Engineer: The target is bacterial acyl carrier protein, and its site is a mostly helical surface bordered by loops.

Target sequence: MTDTSKDALQATVISVLNDTVADWDLDLEEPIGAETTLIEDLAFESIDIVQFSVALEQALGRKDLPFEKLFIQDGNYVDDVSVNEITEFLSTEMAAA

Starting minibinder: SENTLFDIMERIIYLILELIDQGYTNDQIVEIVIETFKGELPVEMIRDIARVMIRRWRKKHGQ

How are the binder's variants judged?

Analyst: Each is compared with the reference, the best design so far. The complexes are models and the outcomes are predictions drawn from them, so nothing is measured.

Engineer: The starting binder has no reliable placement, hence no defined contacts. What does tyrosine 14 to methionine, in its helix 1, do?

Analyst: It is predicted to destabilize the complex. Neither design docks convincingly, so contacts cannot explain why.

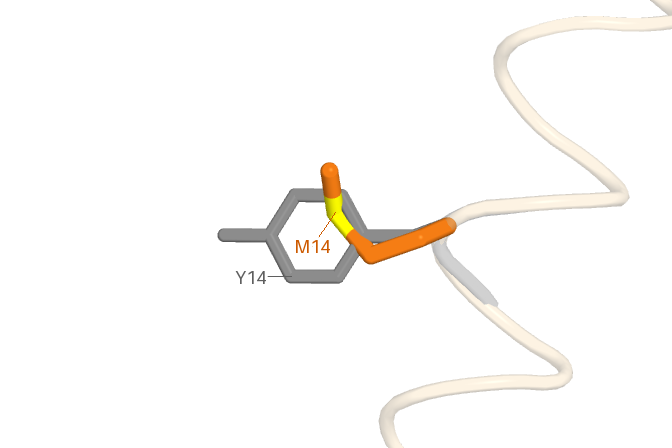
Tyrosine 14 to methionine, old side chain gray and new orange, with the old binder overlaid on the new pose and no target residue (blue elsewhere) near enough to draw. In every panel, a dashed line is a polar contact in that particular model; a bond that most other predictions lack is treated as absent in the text.

Engineer: And isoleucine 13 to tyrosine, next door?

Analyst: Far superior by the score, it becomes the reference. The binder now has a defined position, with its Tyr13 against target Gln51 and Val54. The broad ring probably supplies an anchor.

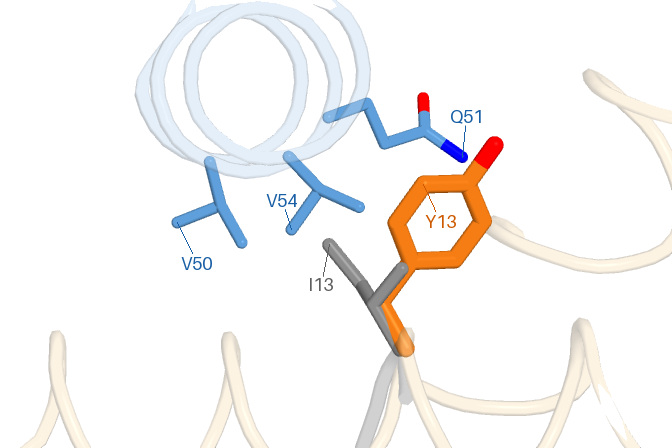
Isoleucine 13 to tyrosine, with target Val50, Gln51 and Val54.

Engineer: In binder helix 3, Arg56 forms salt bridges with target Glu45 and Asp48. What about arginine 56 to glutamate?

Analyst: That is predicted to destabilize the complex greatly. No dependable placement remains, likely because repulsion between acids replaces attraction.

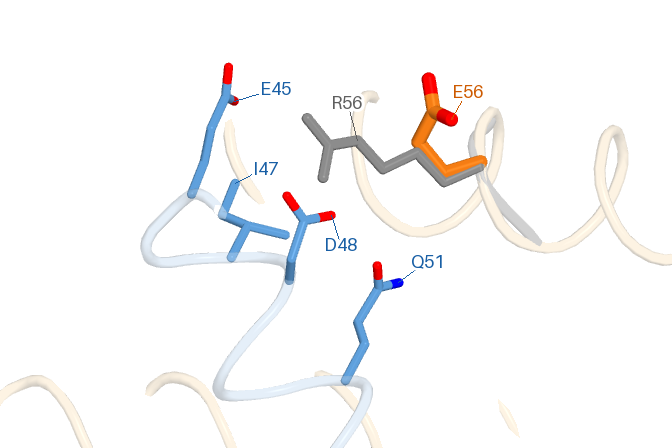
Arginine 56 to glutamate, overlaid on the earlier pose near target Glu45 and Asp48.

Engineer: Binder Phe6 touches target Ile49, Val50, Phe67 and Phe71, while binder Asp7 sits near the like-charged target Glu68. How does phenylalanine 6 to isoleucine fare with aspartate 7 to asparagine?

Analyst: About level, so the reference stays. The binder sits differently, its Ile6 meeting target Val50, Ser53, Phe67 and Phe71 and its Asn7 finding no lasting partner. Another hydrophobic residue seems tolerable at position 6, though the mutations could offset each other.

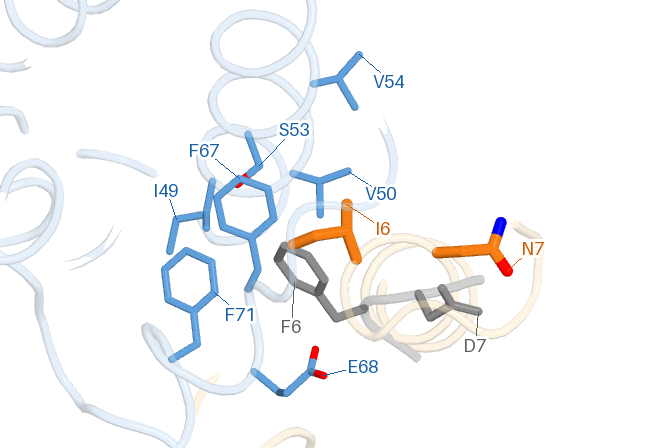
Phenylalanine 6 to isoleucine and aspartate 7 to asparagine, with target Val50, Phe67, Glu68 and Phe71.

Engineer: Binder Asn3 has no stable contact. Binder Lys60 hydrogen-bonds to the target backbone at Asp19 and Thr20, rests on Thr20 and pairs with Asp23. What of asparagine 3 to valine with lysine 60 to glutamine?

Analyst: The pair is predicted to stabilize the complex greatly and joins the reference. Binder Val3 lies against target Glu68 and Ile72, and binder Glu2 gains target Ile72, Gly75 and Tyr77. Binder Gln60 keeps only the bond to target Asp19. Binder Asp7 no longer crowds target Glu68, and binder Met9 leaves target Ile47. Better seating of helix 1 may explain the gain, but neither mutation can be credited alone.

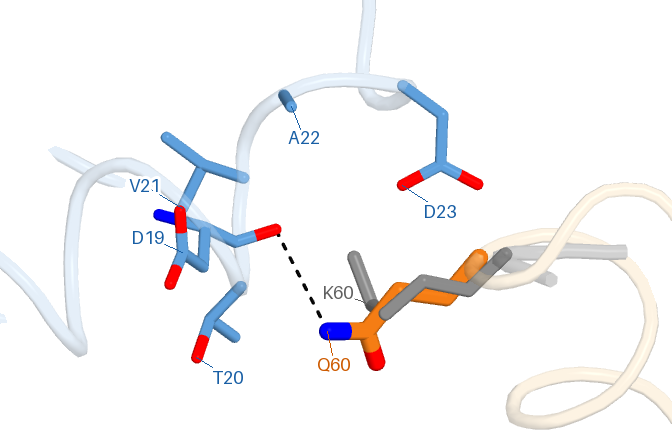
Lysine 60 to glutamine, with target Asp19, Thr20 and Asp23.

Engineer: Binder Met53 contacts target Ile47 and Gln51, with a backbone hydrogen bond to the latter. Suppose methionine 53 to threonine accompanies valine 3 to tyrosine, beside target Glu68 and Ile72?

Analyst: That variant is far inferior by the score, and its placement becomes uncertain. Tyrosine may be too bulky, threonine too short, or both.

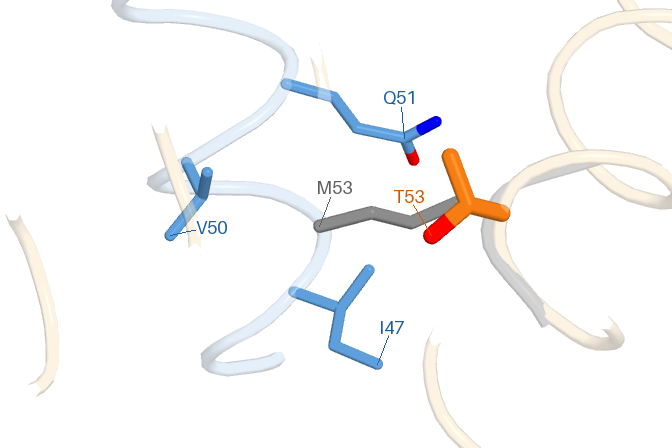
Methionine 53 to threonine, overlaid on the earlier pose near target Ile47, Val50 and Gln51.

Engineer: Binder Tyr14 now touches target Val54 and Lys63 and hydrogen-bonds to Glu57. What follows from tyrosine 14 to arginine?

Analyst: The mutation is predicted to destabilize the complex. Arginine keeps target Val54 and forms a salt bridge with Glu57 but loses Lys63, while binder Met9 regains target Ile47. The ring's packing apparently outweighs a charge pair.

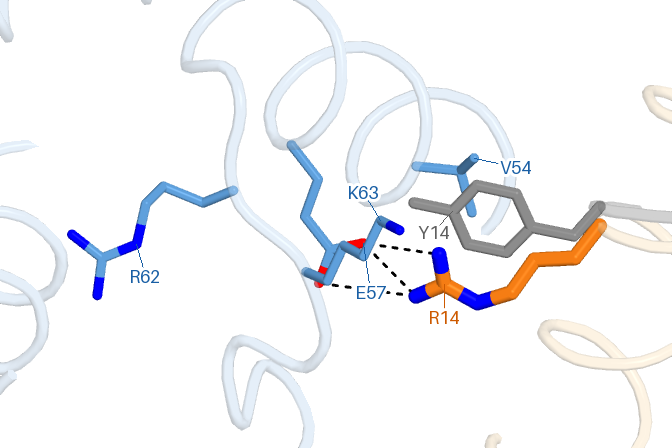
Tyrosine 14 to arginine, with target Val54, Glu57 and Lys63.

Engineer: Binder Phe6 now nestles among target Val50, Phe67, Phe71, Ile72 and Tyr77. How about phenylalanine 6 to threonine?

Analyst: By the score it is far inferior, with no trustworthy docking. Threonine is probably too small and polar for this hydrophobic patch, where isoleucine appears acceptable.

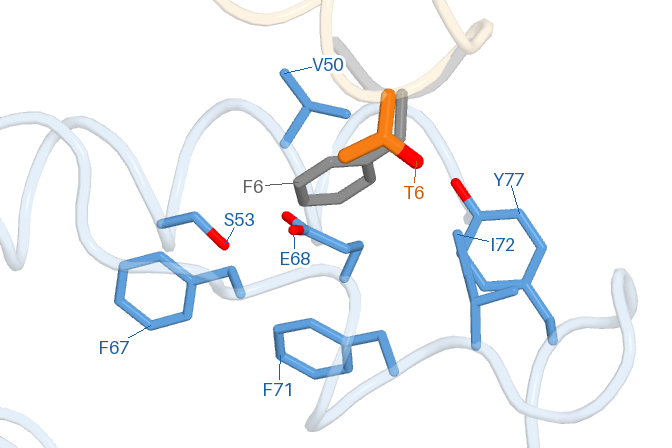
Phenylalanine 6 to threonine, overlaid on the earlier pose near target Val50, Phe67, Phe71 and Tyr77.

Engineer: Binder Val3 contacts target Glu68 and Ile72, whereas binder Leu17 only grazes target Val54 and Gln58. What about valine 3 to phenylalanine plus leucine 17 to tyrosine?

Analyst: Together they are predicted to destabilize the complex severely. The binder has no clear placement, and either ring might be too large for its space.

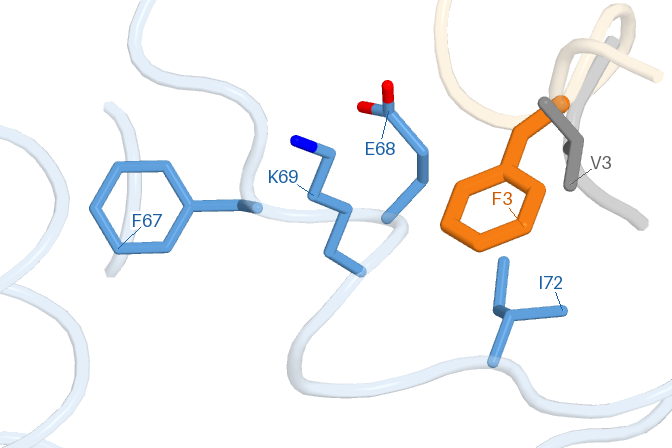
Valine 3 to phenylalanine, overlaid on the earlier pose near target Glu68 and Ile72.

Engineer: Binder Tyr13 lies on target Gln51 and Val54. What does tyrosine 13 to alanine give?

Analyst: A variant far inferior by the score. Alanine just brushes target Val50 and Val54, and binder Gln60 loses its bond to target Asp19. Binder Leu17 settles on target Gln58, and binder Trp57 on target Gln51 and Val54, but these seemingly cannot replace the ring.

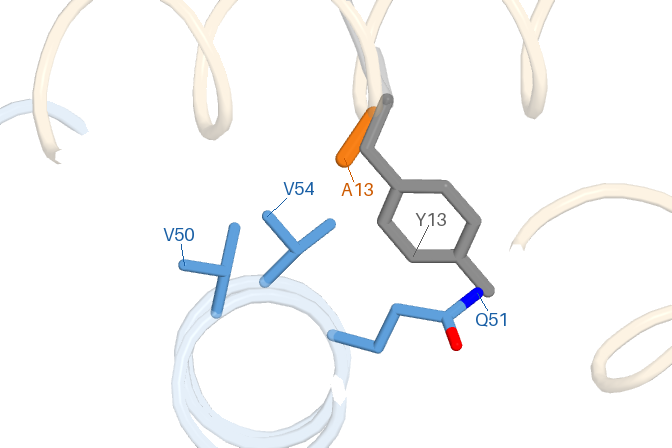
Tyrosine 13 to alanine, with target Val50, Gln51 and Val54.

Engineer: And methionine 53 to valine alone, where the binder meets target Ile47 and Gln51?

Analyst: It is predicted to destabilize the complex sharply, leaving the docking unresolved. Like threonine, valine is short and branches near the backbone, so it may lack methionine's reach and suit the helix less.

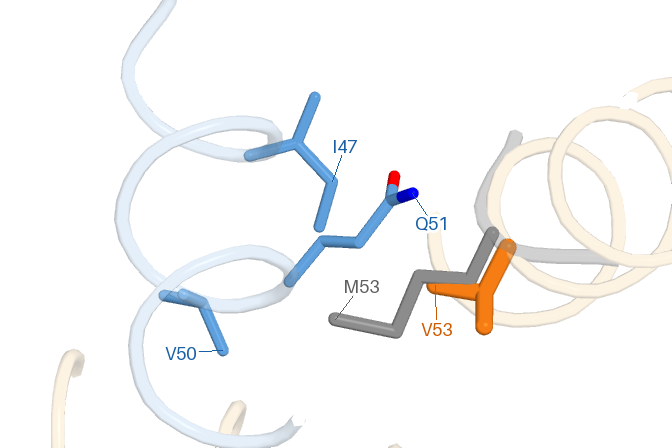
Methionine 53 to valine, with target Ile47, Val50 and Gln51.

Engineer: What about leucine 17 to glutamine, at that light contact with target Val54 and Gln58?

Analyst: The score ranks it far inferior. Glutamine skims the same residues and binder Met9 picks up target Ile47, so the contacts do not explain the drop.

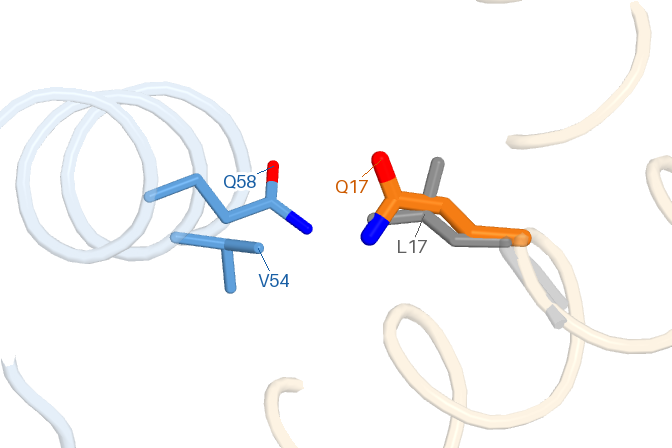
Leucine 17 to glutamine, with target Val54 and Gln58.

Engineer: Binder Glu2 touches target Ile72, Gly75 and Tyr77, and binder Glu10 lies near another acid, target Glu57. How do glutamate 2 to proline and glutamate 10 to glycine fare together?

Analyst: Predicted stability is about unchanged, and the reference stays. Proline keeps target Ile72 and Gly75, glycine grazes target Val50 and Val54, and binder Met9 reaches target Ile47. Relief of repulsion may balance lost packing or glycine's cost to the helix.

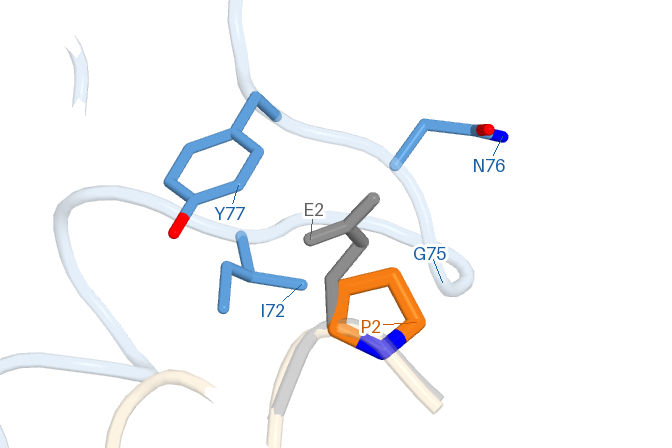
Glutamate 2 to proline, with target Ile72, Gly75 and Tyr77.

Engineer: What happens with arginine 56 to lysine, at the salt bridges to target Glu45 and Asp48?

Analyst: It is predicted to stabilize the complex and enters the reference. Lysine keeps only the bridge to target Asp48 but also leans on Gln51, while binder Met53 gains target Val50. Retaining the positive charge with a closer fit is the likely benefit.

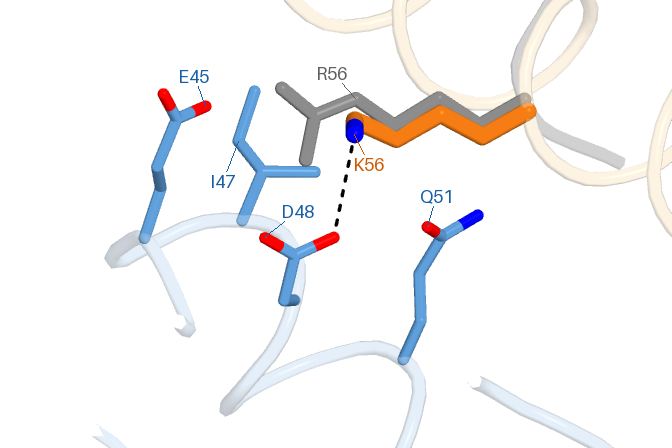
Arginine 56 to lysine, with target Glu45, Asp48 and Gln51.

Engineer: Binder Tyr13 covers target Gln51 and Val54, and binder Trp57 scarcely reaches that same Gln51. What of tyrosine 13 to serine with tryptophan 57 to serine?

Analyst: This variant is far inferior by the score and cannot be placed reliably. Losing the tyrosine could suffice, judging by alanine there, so the tryptophan's share is unknown.

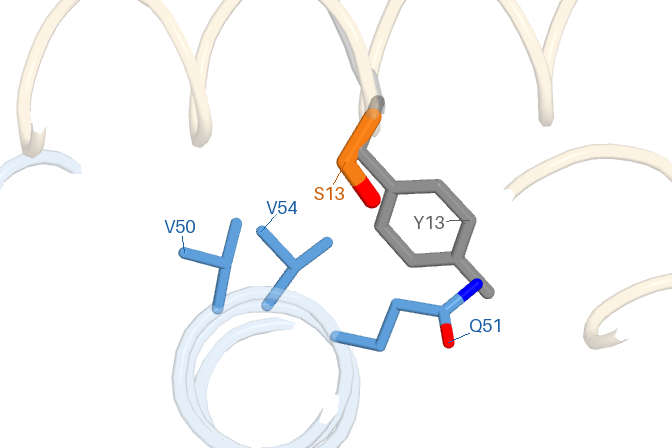
Tyrosine 13 to serine, overlaid on the earlier pose near target Val50, Gln51 and Val54.

Engineer: And leucine 17 to phenylalanine, at the fringe of target Val54 and Gln58?

Analyst: It is predicted to destabilize the complex greatly. The ring finds no lasting target contact. Binder Phe6 loses target Phe71, binder Met53 loses target Val50 and the bond to Gln51, and binder Asp7 again nears target Glu68. The extra bulk may shift how the helices sit.

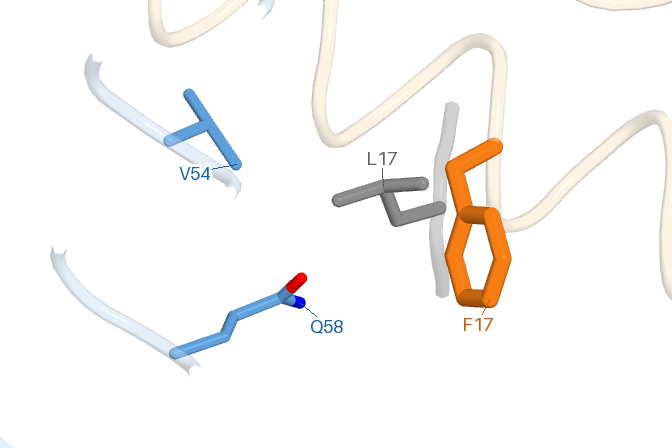
Leucine 17 to phenylalanine, with target Val54 and Gln58.

Engineer: Which design comes out best?

Analyst: The one carrying asparagine 3 to valine, isoleucine 13 to tyrosine, arginine 56 to lysine and lysine 60 to glutamine. It is far superior to the start by the score, with a confidently modelled interface.

Its sequence: SEVTLFDIMERIYYLILELIDQGYTNDQIVEIVIETFKGELPVEMIRDIARVMIRKWRKQHGQ

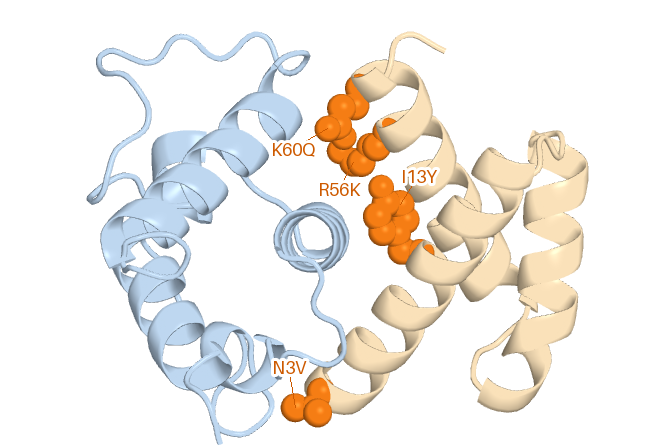
The final complex, target pale blue and binder pale orange, with side chains that differ from the start as orange spheres.

Engineer: So what does this target want from a binder?

Analyst: On binder helix 1, the predictions favor a sizeable hydrophobic residue at position 6 for the patch around target Phe67 and Phe71, and tyrosines at 13 and 14 around target Val54. Leucine is preferred at 17 despite its slight contact. On helix 3, they favor methionine at 53 against target Ile47 and Val50, and a positive charge at 56, preferably lysine, facing target Asp48. Binder Val3 and Gln60 are supported only as a pair.

In the binder, the predictions argue against an acid at 56, small side chains at 6, 13 or 53, methionine or arginine at 14, and glutamine or an aromatic ring at 17.